The target is PTS lactose/cellobiose transporter subunit IIA from Lentilactobacillus.

Target sequence: MDEEQITQVSMMMLTKSGNAKRELNQALDELSGDVIDGEQVIIHIQRAHELIIEAHKLQNTVIKNEPNVNYSMLLTHAQDTLMNVETIEFITKKLAKIEIHD

Starting minibinder: MRRAVVRRIIAALQEAVRSDDAASPAALFAVLLELLKAIINGDGDGDNGFSPEEKEQLLSLATTFAERRGPNRPFFRPRFEEVLNQ

Modelled complex:
């Protein structure tokens, strides 16, 4: 995998992570309201989760094929962004579980 | 966990998510610490709504943030250890 391919995968990871973040923000908007549409919260979280899985698959293709790709600022940024979005997902899922019940 | 605490954490997470193109790591860590504090310091008040598995997942996430290298590392580790020692 050459440097341009690593850049392309990193950009795809950022796109998937950004889209997941937007879905999680929509779930949080629902949770912050006076009347919560629990079905919409679950749908947004599910969409975010699928995008996070896709981003992980992209990350694995780089790591698997380039075990010595230790220094790429864009890949590092994409990996950091994905980890942050996973953290948002974890917190959002727990808050949803508490607020929606059952 | 009390609803007022939950609503405050939701608001804090929303602010962290909206702050820039990528979620601010410092703001996310602050939210993780608030969750940890609510779990650890709230044990005397009864059930906080977290399973043992969820508490372990939360601790693992906070540990990963505390050990993360970069400009935020000096702030993450001391604060994380402070929460653990209470």

All structures and binding outcomes here are computed predictions, not measurements.

What happens if the binder's first helix takes V6→A and Q14→F? The variant is predicted to bind more weakly. V6 rests against target I98 and E99, which alanine hardly reaches. F14 lies against target N25, L28 and D29, but cannot make glutamine's hydrogen bond to D29. Either loss could matter, and the starting design remains the parent, on which the next variant is built.

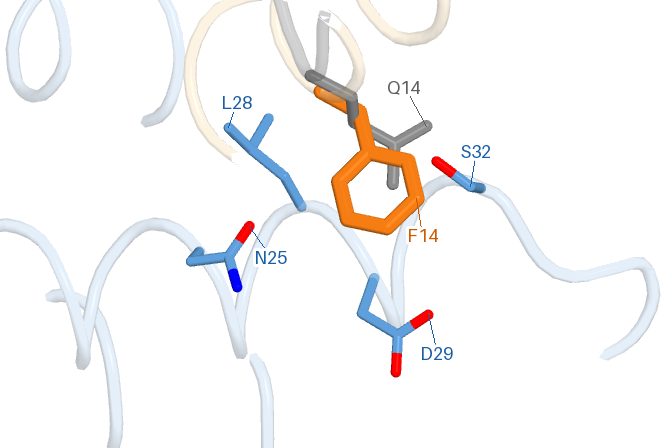
Q14→F beside target N25, L28, D29 and S32, with the old side chain gray, the new one orange and target residues blue. These views use one predicted model apiece and draw its polar contacts as dashes; the text follows the consensus of the predictions, so the two can differ.

How about I10→R in helix 1 with T64→Y in helix 3? This pair is predicted to strengthen binding. Arginine keeps isoleucine's contacts with target S32 and L95, reaches L31 and forms a salt bridge with E99. Tyrosine stays on target M83 and adds a hydrogen bond to D80. These gains seem to outweigh the hydrogen bonds lost between binder R7 and the target backbone, and both substitutions are carried forward.

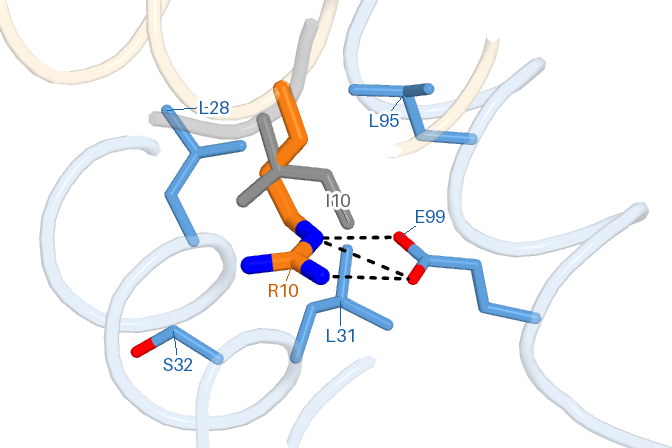
I10→R among target L28, L31, S32, L95 and E99.

What do A23→M in helix 2 and Q57→L in helix 3 do? By the model, the variant is far less likely to bind. In the parent, the backbone of A23 hydrogen-bonds to target N84, and Q57 leans on target F90. The variant cannot be placed reliably, so no new contacts explain the result. Neither substitution is kept.

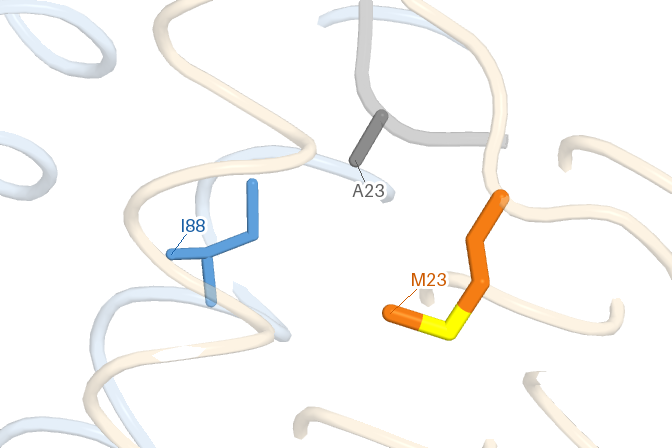
A23→M near target I88, with the variant laid onto the parent's pose.

And A23→L, paired with F50→R in a loop? Binding is predicted to be much weaker, again without a trustworthy arrangement, so the parent stands. Arginine replaces a ring that covers target F90 and K94. Both larger residues at binder position 23 may crowd the interface, though neither is tested alone.

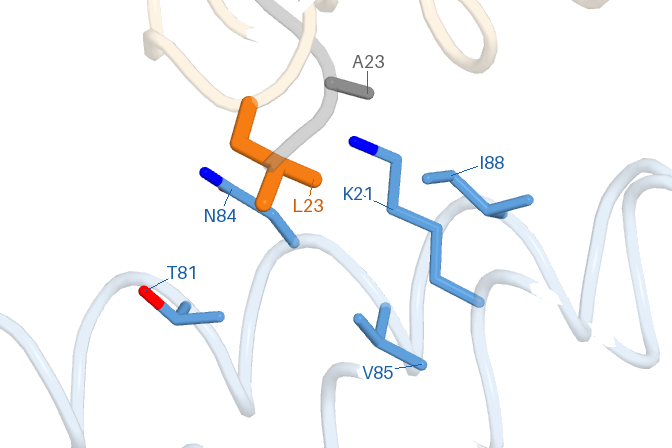
A23→L with target K21, N84 and I88 nearby.

What follows from V17→A in helix 1 and F50→E? They are predicted to weaken binding greatly and are dropped. Alanine makes backbone hydrogen bonds but gives up valine's packing against target K21, N25, L28 and I88. Glutamate gains a salt bridge to target K94 while losing F90. A new charge pair apparently cannot repay so much lost nonpolar contact.

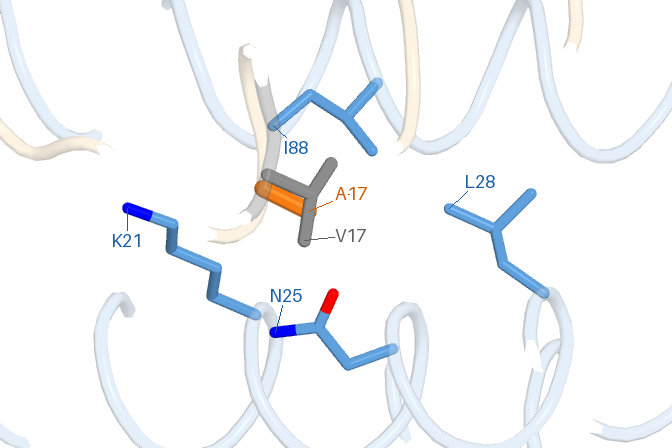
V17→A facing target K21, N25, L28 and I88.

Suppose the binder takes L13→G in helix 1 and L28→Y in helix 2? The model finds binding far less likely and gives no dependable complex. The parent, which stays, sets L13 against target L28, I88 and I91, and its own L28 against target N84 and I88. Glycine probably leaves a cavity and loosens the helix, while tyrosine may be too bulky.

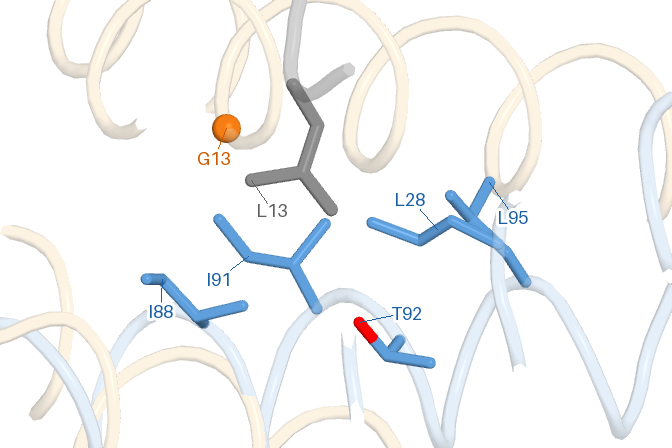
L13→G near target L28, I88 and I91, with the variant laid onto the parent's pose.

Do the loop substitutions S19→G and D20→N change anything? Predicted binding is about the same, and the parent is retained. Both positions lose backbone hydrogen bonds to target K21, and binder V17 slips off that lysine, suggesting that these contacts contribute little.

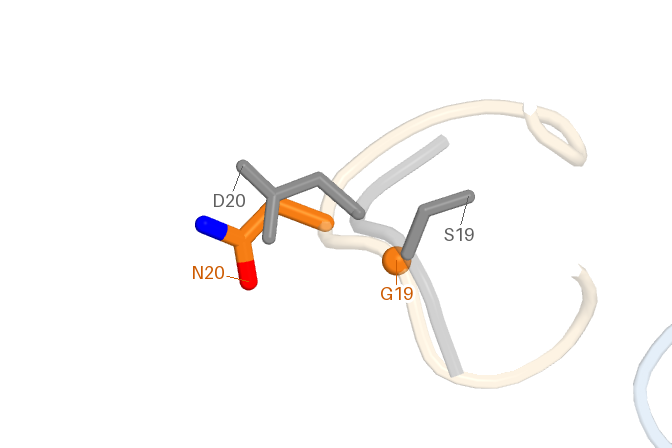
S19→G and D20→N in the binder.

What of V6→M together with L32→H in helix 2? This variant is predicted to bind much more weakly and is set aside. Methionine shifts from target E99 toward K94 and L95, while binder I9 leaves target L95 and binder R10 leaves target L31 and S32. Histidine still meets target T87, but its polar ring may suit the spot less well than leucine.

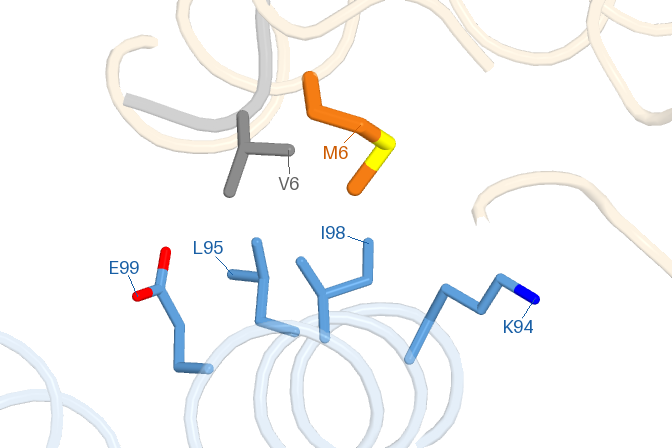
V6→M beside target K94, L95, I98 and E99.

Where do S24→V in helix 2 and L61→F in helix 3 lead? The variant is predicted to bind more tightly and becomes the parent. Valine settles against target N84, where serine had no lasting contact. L61 touched only target F90, whereas phenylalanine spans M83, E86, T87 and F90. Binder D21 also gains a salt bridge to target K21. Fuller packing plausibly helps, though the credit cannot be divided.

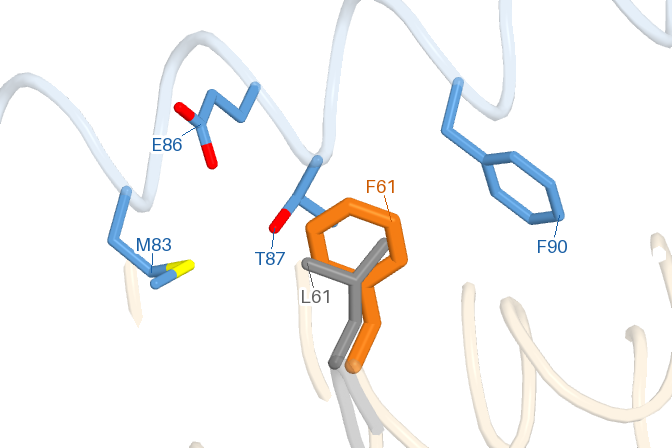
L61→F against target M83, E86, T87 and F90.

How does the design fare with R18→H in helix 1 and L32→Y? The pair is predicted to weaken binding and is not kept. Histidine trades a salt bridge with target D29 for a hydrogen bond to N25, and binder Q14 also lets go of D29. Tyrosine hydrogen-bonds to target T87 but loses leucine's contact with I91. The new bonds seem a poor exchange.

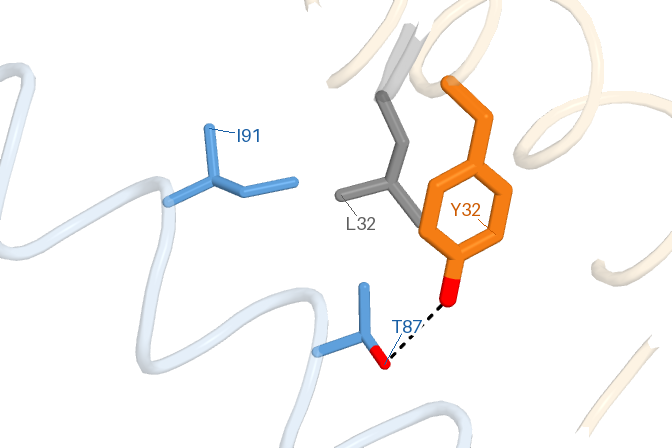
L32→Y beside target T87 and I91.

What if R10→N accompanies F65→S in helix 3? Much weaker binding is predicted, leaving the parent in place. Asparagine hydrogen-bonds to the backbone of target L28, but loses arginine's reach to L31, S32 and E99, salt bridge included. Serine gives up the ring's contact with target T87 and only grazes M83. Both side chains are probably too short.

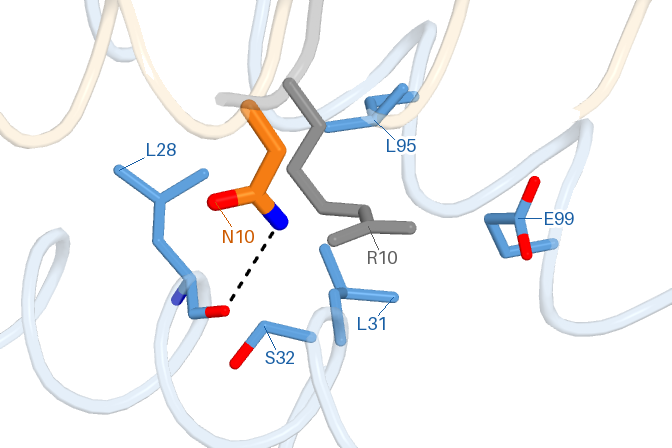
R10→N among target L28, L31, S32, L95 and E99.

What comes of S19→D and Q57→M? By the model, this variant is less likely to bind, and it is discarded. D19 makes a backbone hydrogen bond to target K21, which serine only brushes in this parent, and methionine sits on target F90 as glutamine did. The contacts do not explain the decline.

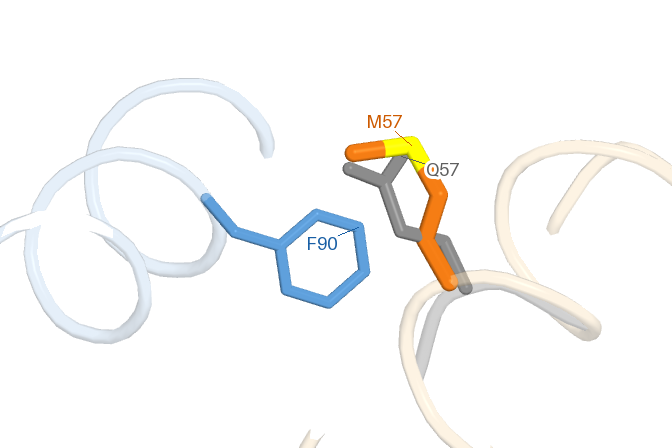
Q57→M next to target F90.

How do the binder substitutions L13→F and L28→M play out? They are predicted to weaken binding sharply, so both leucines stay. Phenylalanine keeps target L28, I88 and I91 and adds L95, while methionine loses target N84. Binder V17, L35 and E54 lose packing against target N25, I91 and K94, respectively. The altered shapes may disturb the fit of their neighbours.

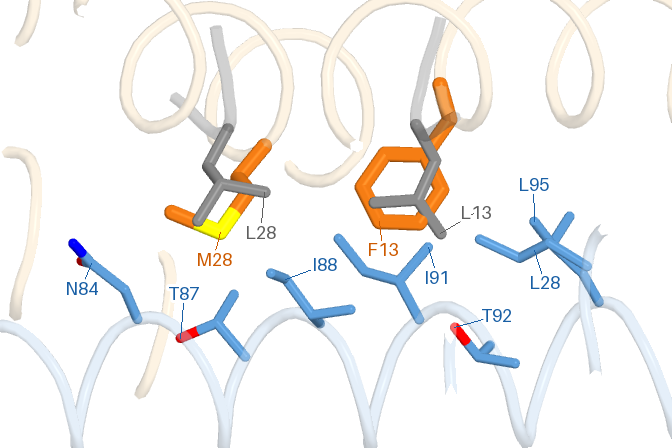
Binder L13→F and L28→M with target L28, N84, T87, I88, I91 and L95.

What is the effect of R18→K with F65→Y? Predicted binding is essentially unchanged, and neither is adopted. Lysine loses the salt bridge to target D29, while tyrosine stays on target T87 and adds hydrogen bonds to N84 and T87. A loss and a gain may cancel, or both may be small.

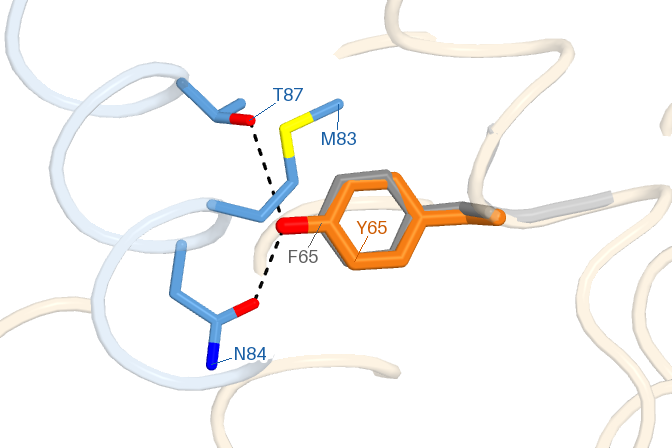
F65→Y near target M83, N84 and T87.

And G42→S in helix 2 with E54→D in helix 3? Tighter binding is predicted, and both pass into the parent. Position 42 makes no steady target contact either way. The shorter aspartate keeps the salt bridge to target K94, drops the one to K97 and meets F90. Farther off, binder Q14 gains hydrogen bonds to target N25. A subtle reseating may be responsible, but other contacts are lost and the cause is uncertain.

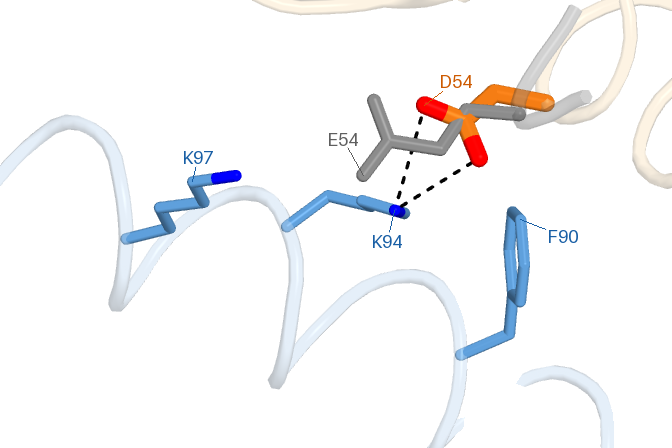
E54→D beside target F90, K94 and K97.

What happens with N48→D in a loop and Q57→D? The variant is far less likely to bind, by the model, and is rejected. Position 48 only skims target I98 before and after. D57 stays on target F90 and gains a salt bridge to K94, yet binder Q14 and V17 lose their hold on target N25. Extra charge near K94 may shift the binder at the expense of helix 1.

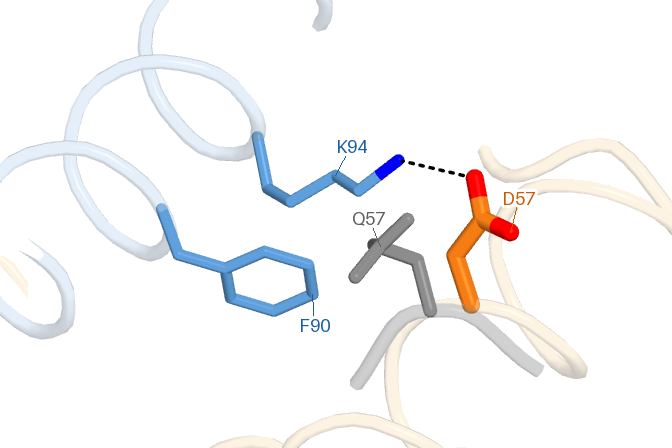
Q57→D near target F90 and K94, with the parent laid onto the variant's pose.

Suppose N48→D comes with F65→H instead? This variant is predicted to bind more weakly, so the parent holds. D48 has no steady target contact. Histidine keeps the ring's contacts with target N84 and T87 and adds a hydrogen bond to T87, but binder Q14 and R18 lose theirs to target N25. The larger ring of phenylalanine or tyrosine may fill this site better.

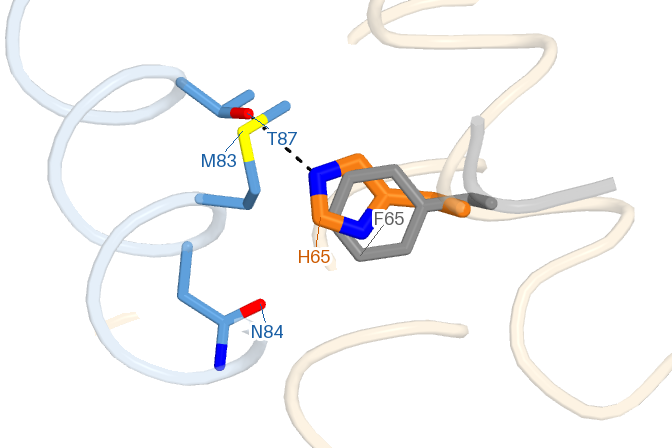
F65→H near target M83, N84 and T87.

What about N48→D with another loop substitution, G70→F? Predicted binding stays about level, and the parent is kept. Neither new residue engages the target, and binder R68 loses packing on target D80 and a hydrogen bond to N84 at little apparent cost. N48→D thus looks tolerable, which points to Q57→D and F65→H as the likelier causes of the preceding declines.

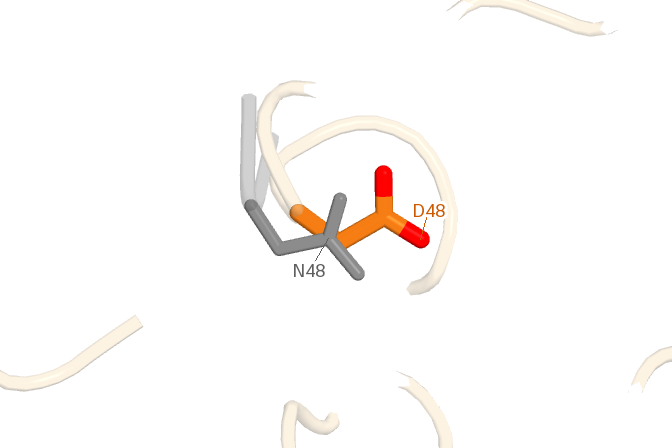
N48→D in the binder.

How does N48→D do alongside L35→F in helix 2? The pair is predicted to weaken binding greatly and is left behind. D48 still hardly reaches target I98. Phenylalanine leaves leucine's place on target I91 for K94, while binder R10 loses target L28 and binder Q14 its bonds to target N25. Since N48→D seems tolerated, an ill-fitting ring is the likelier cause.

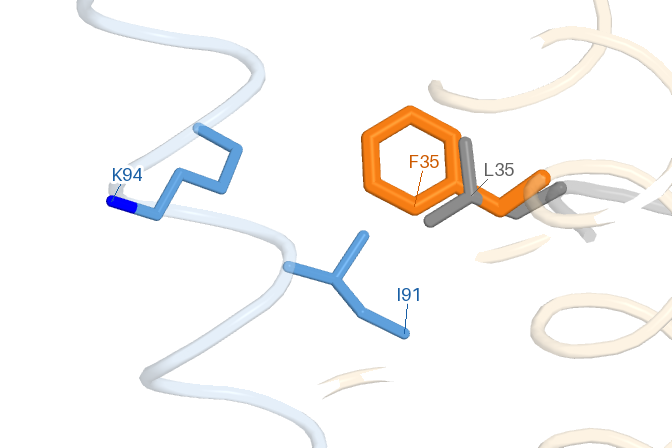
L35→F beside target I91 and K94.

The best design carries I10→R, S24→V, G42→S, E54→D, L61→F and T64→Y. It has a confidently modelled interface and is predicted to bind much more tightly than the start.

Final sequence: MRRAVVRRIRAALQEAVRSDDAAVPAALFAVLLELLKAIINSDGDGDNGFSPEDKEQLLSFATYFAERRGPNRPFFRPRFEEVLNQ

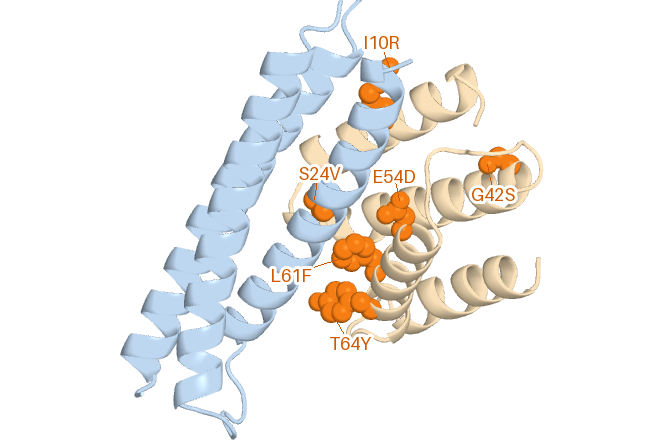
The final complex, with the target pale blue, the binder pale orange and side chains that differ from the start as orange spheres.

So what does this target want from a binder? The predictions favor an aliphatic centre, with binder L13, V17, L28, L32 and L35 covering the patch around target L28, I88 and I91. Beside it they favor aromatic rings at binder 61, 64 and 65, along the target helix from D80 to F90, and valine at binder 24 against target N84. Around the edge they favor polar partners: binder R10 for target E99, binder Q14 and R18 for target N25 and D29, and binder D54 for target K94.

Because the substitutions come in pairs, advice on any single position is an inference. Still, the predictions argue against shrinking binder 10, 13, 17 or 65, putting rings in place of the central leucines, enlarging A23, or replacing V6 or Q57. An added hydrogen bond or salt bridge seldom appears to help when it costs existing packing.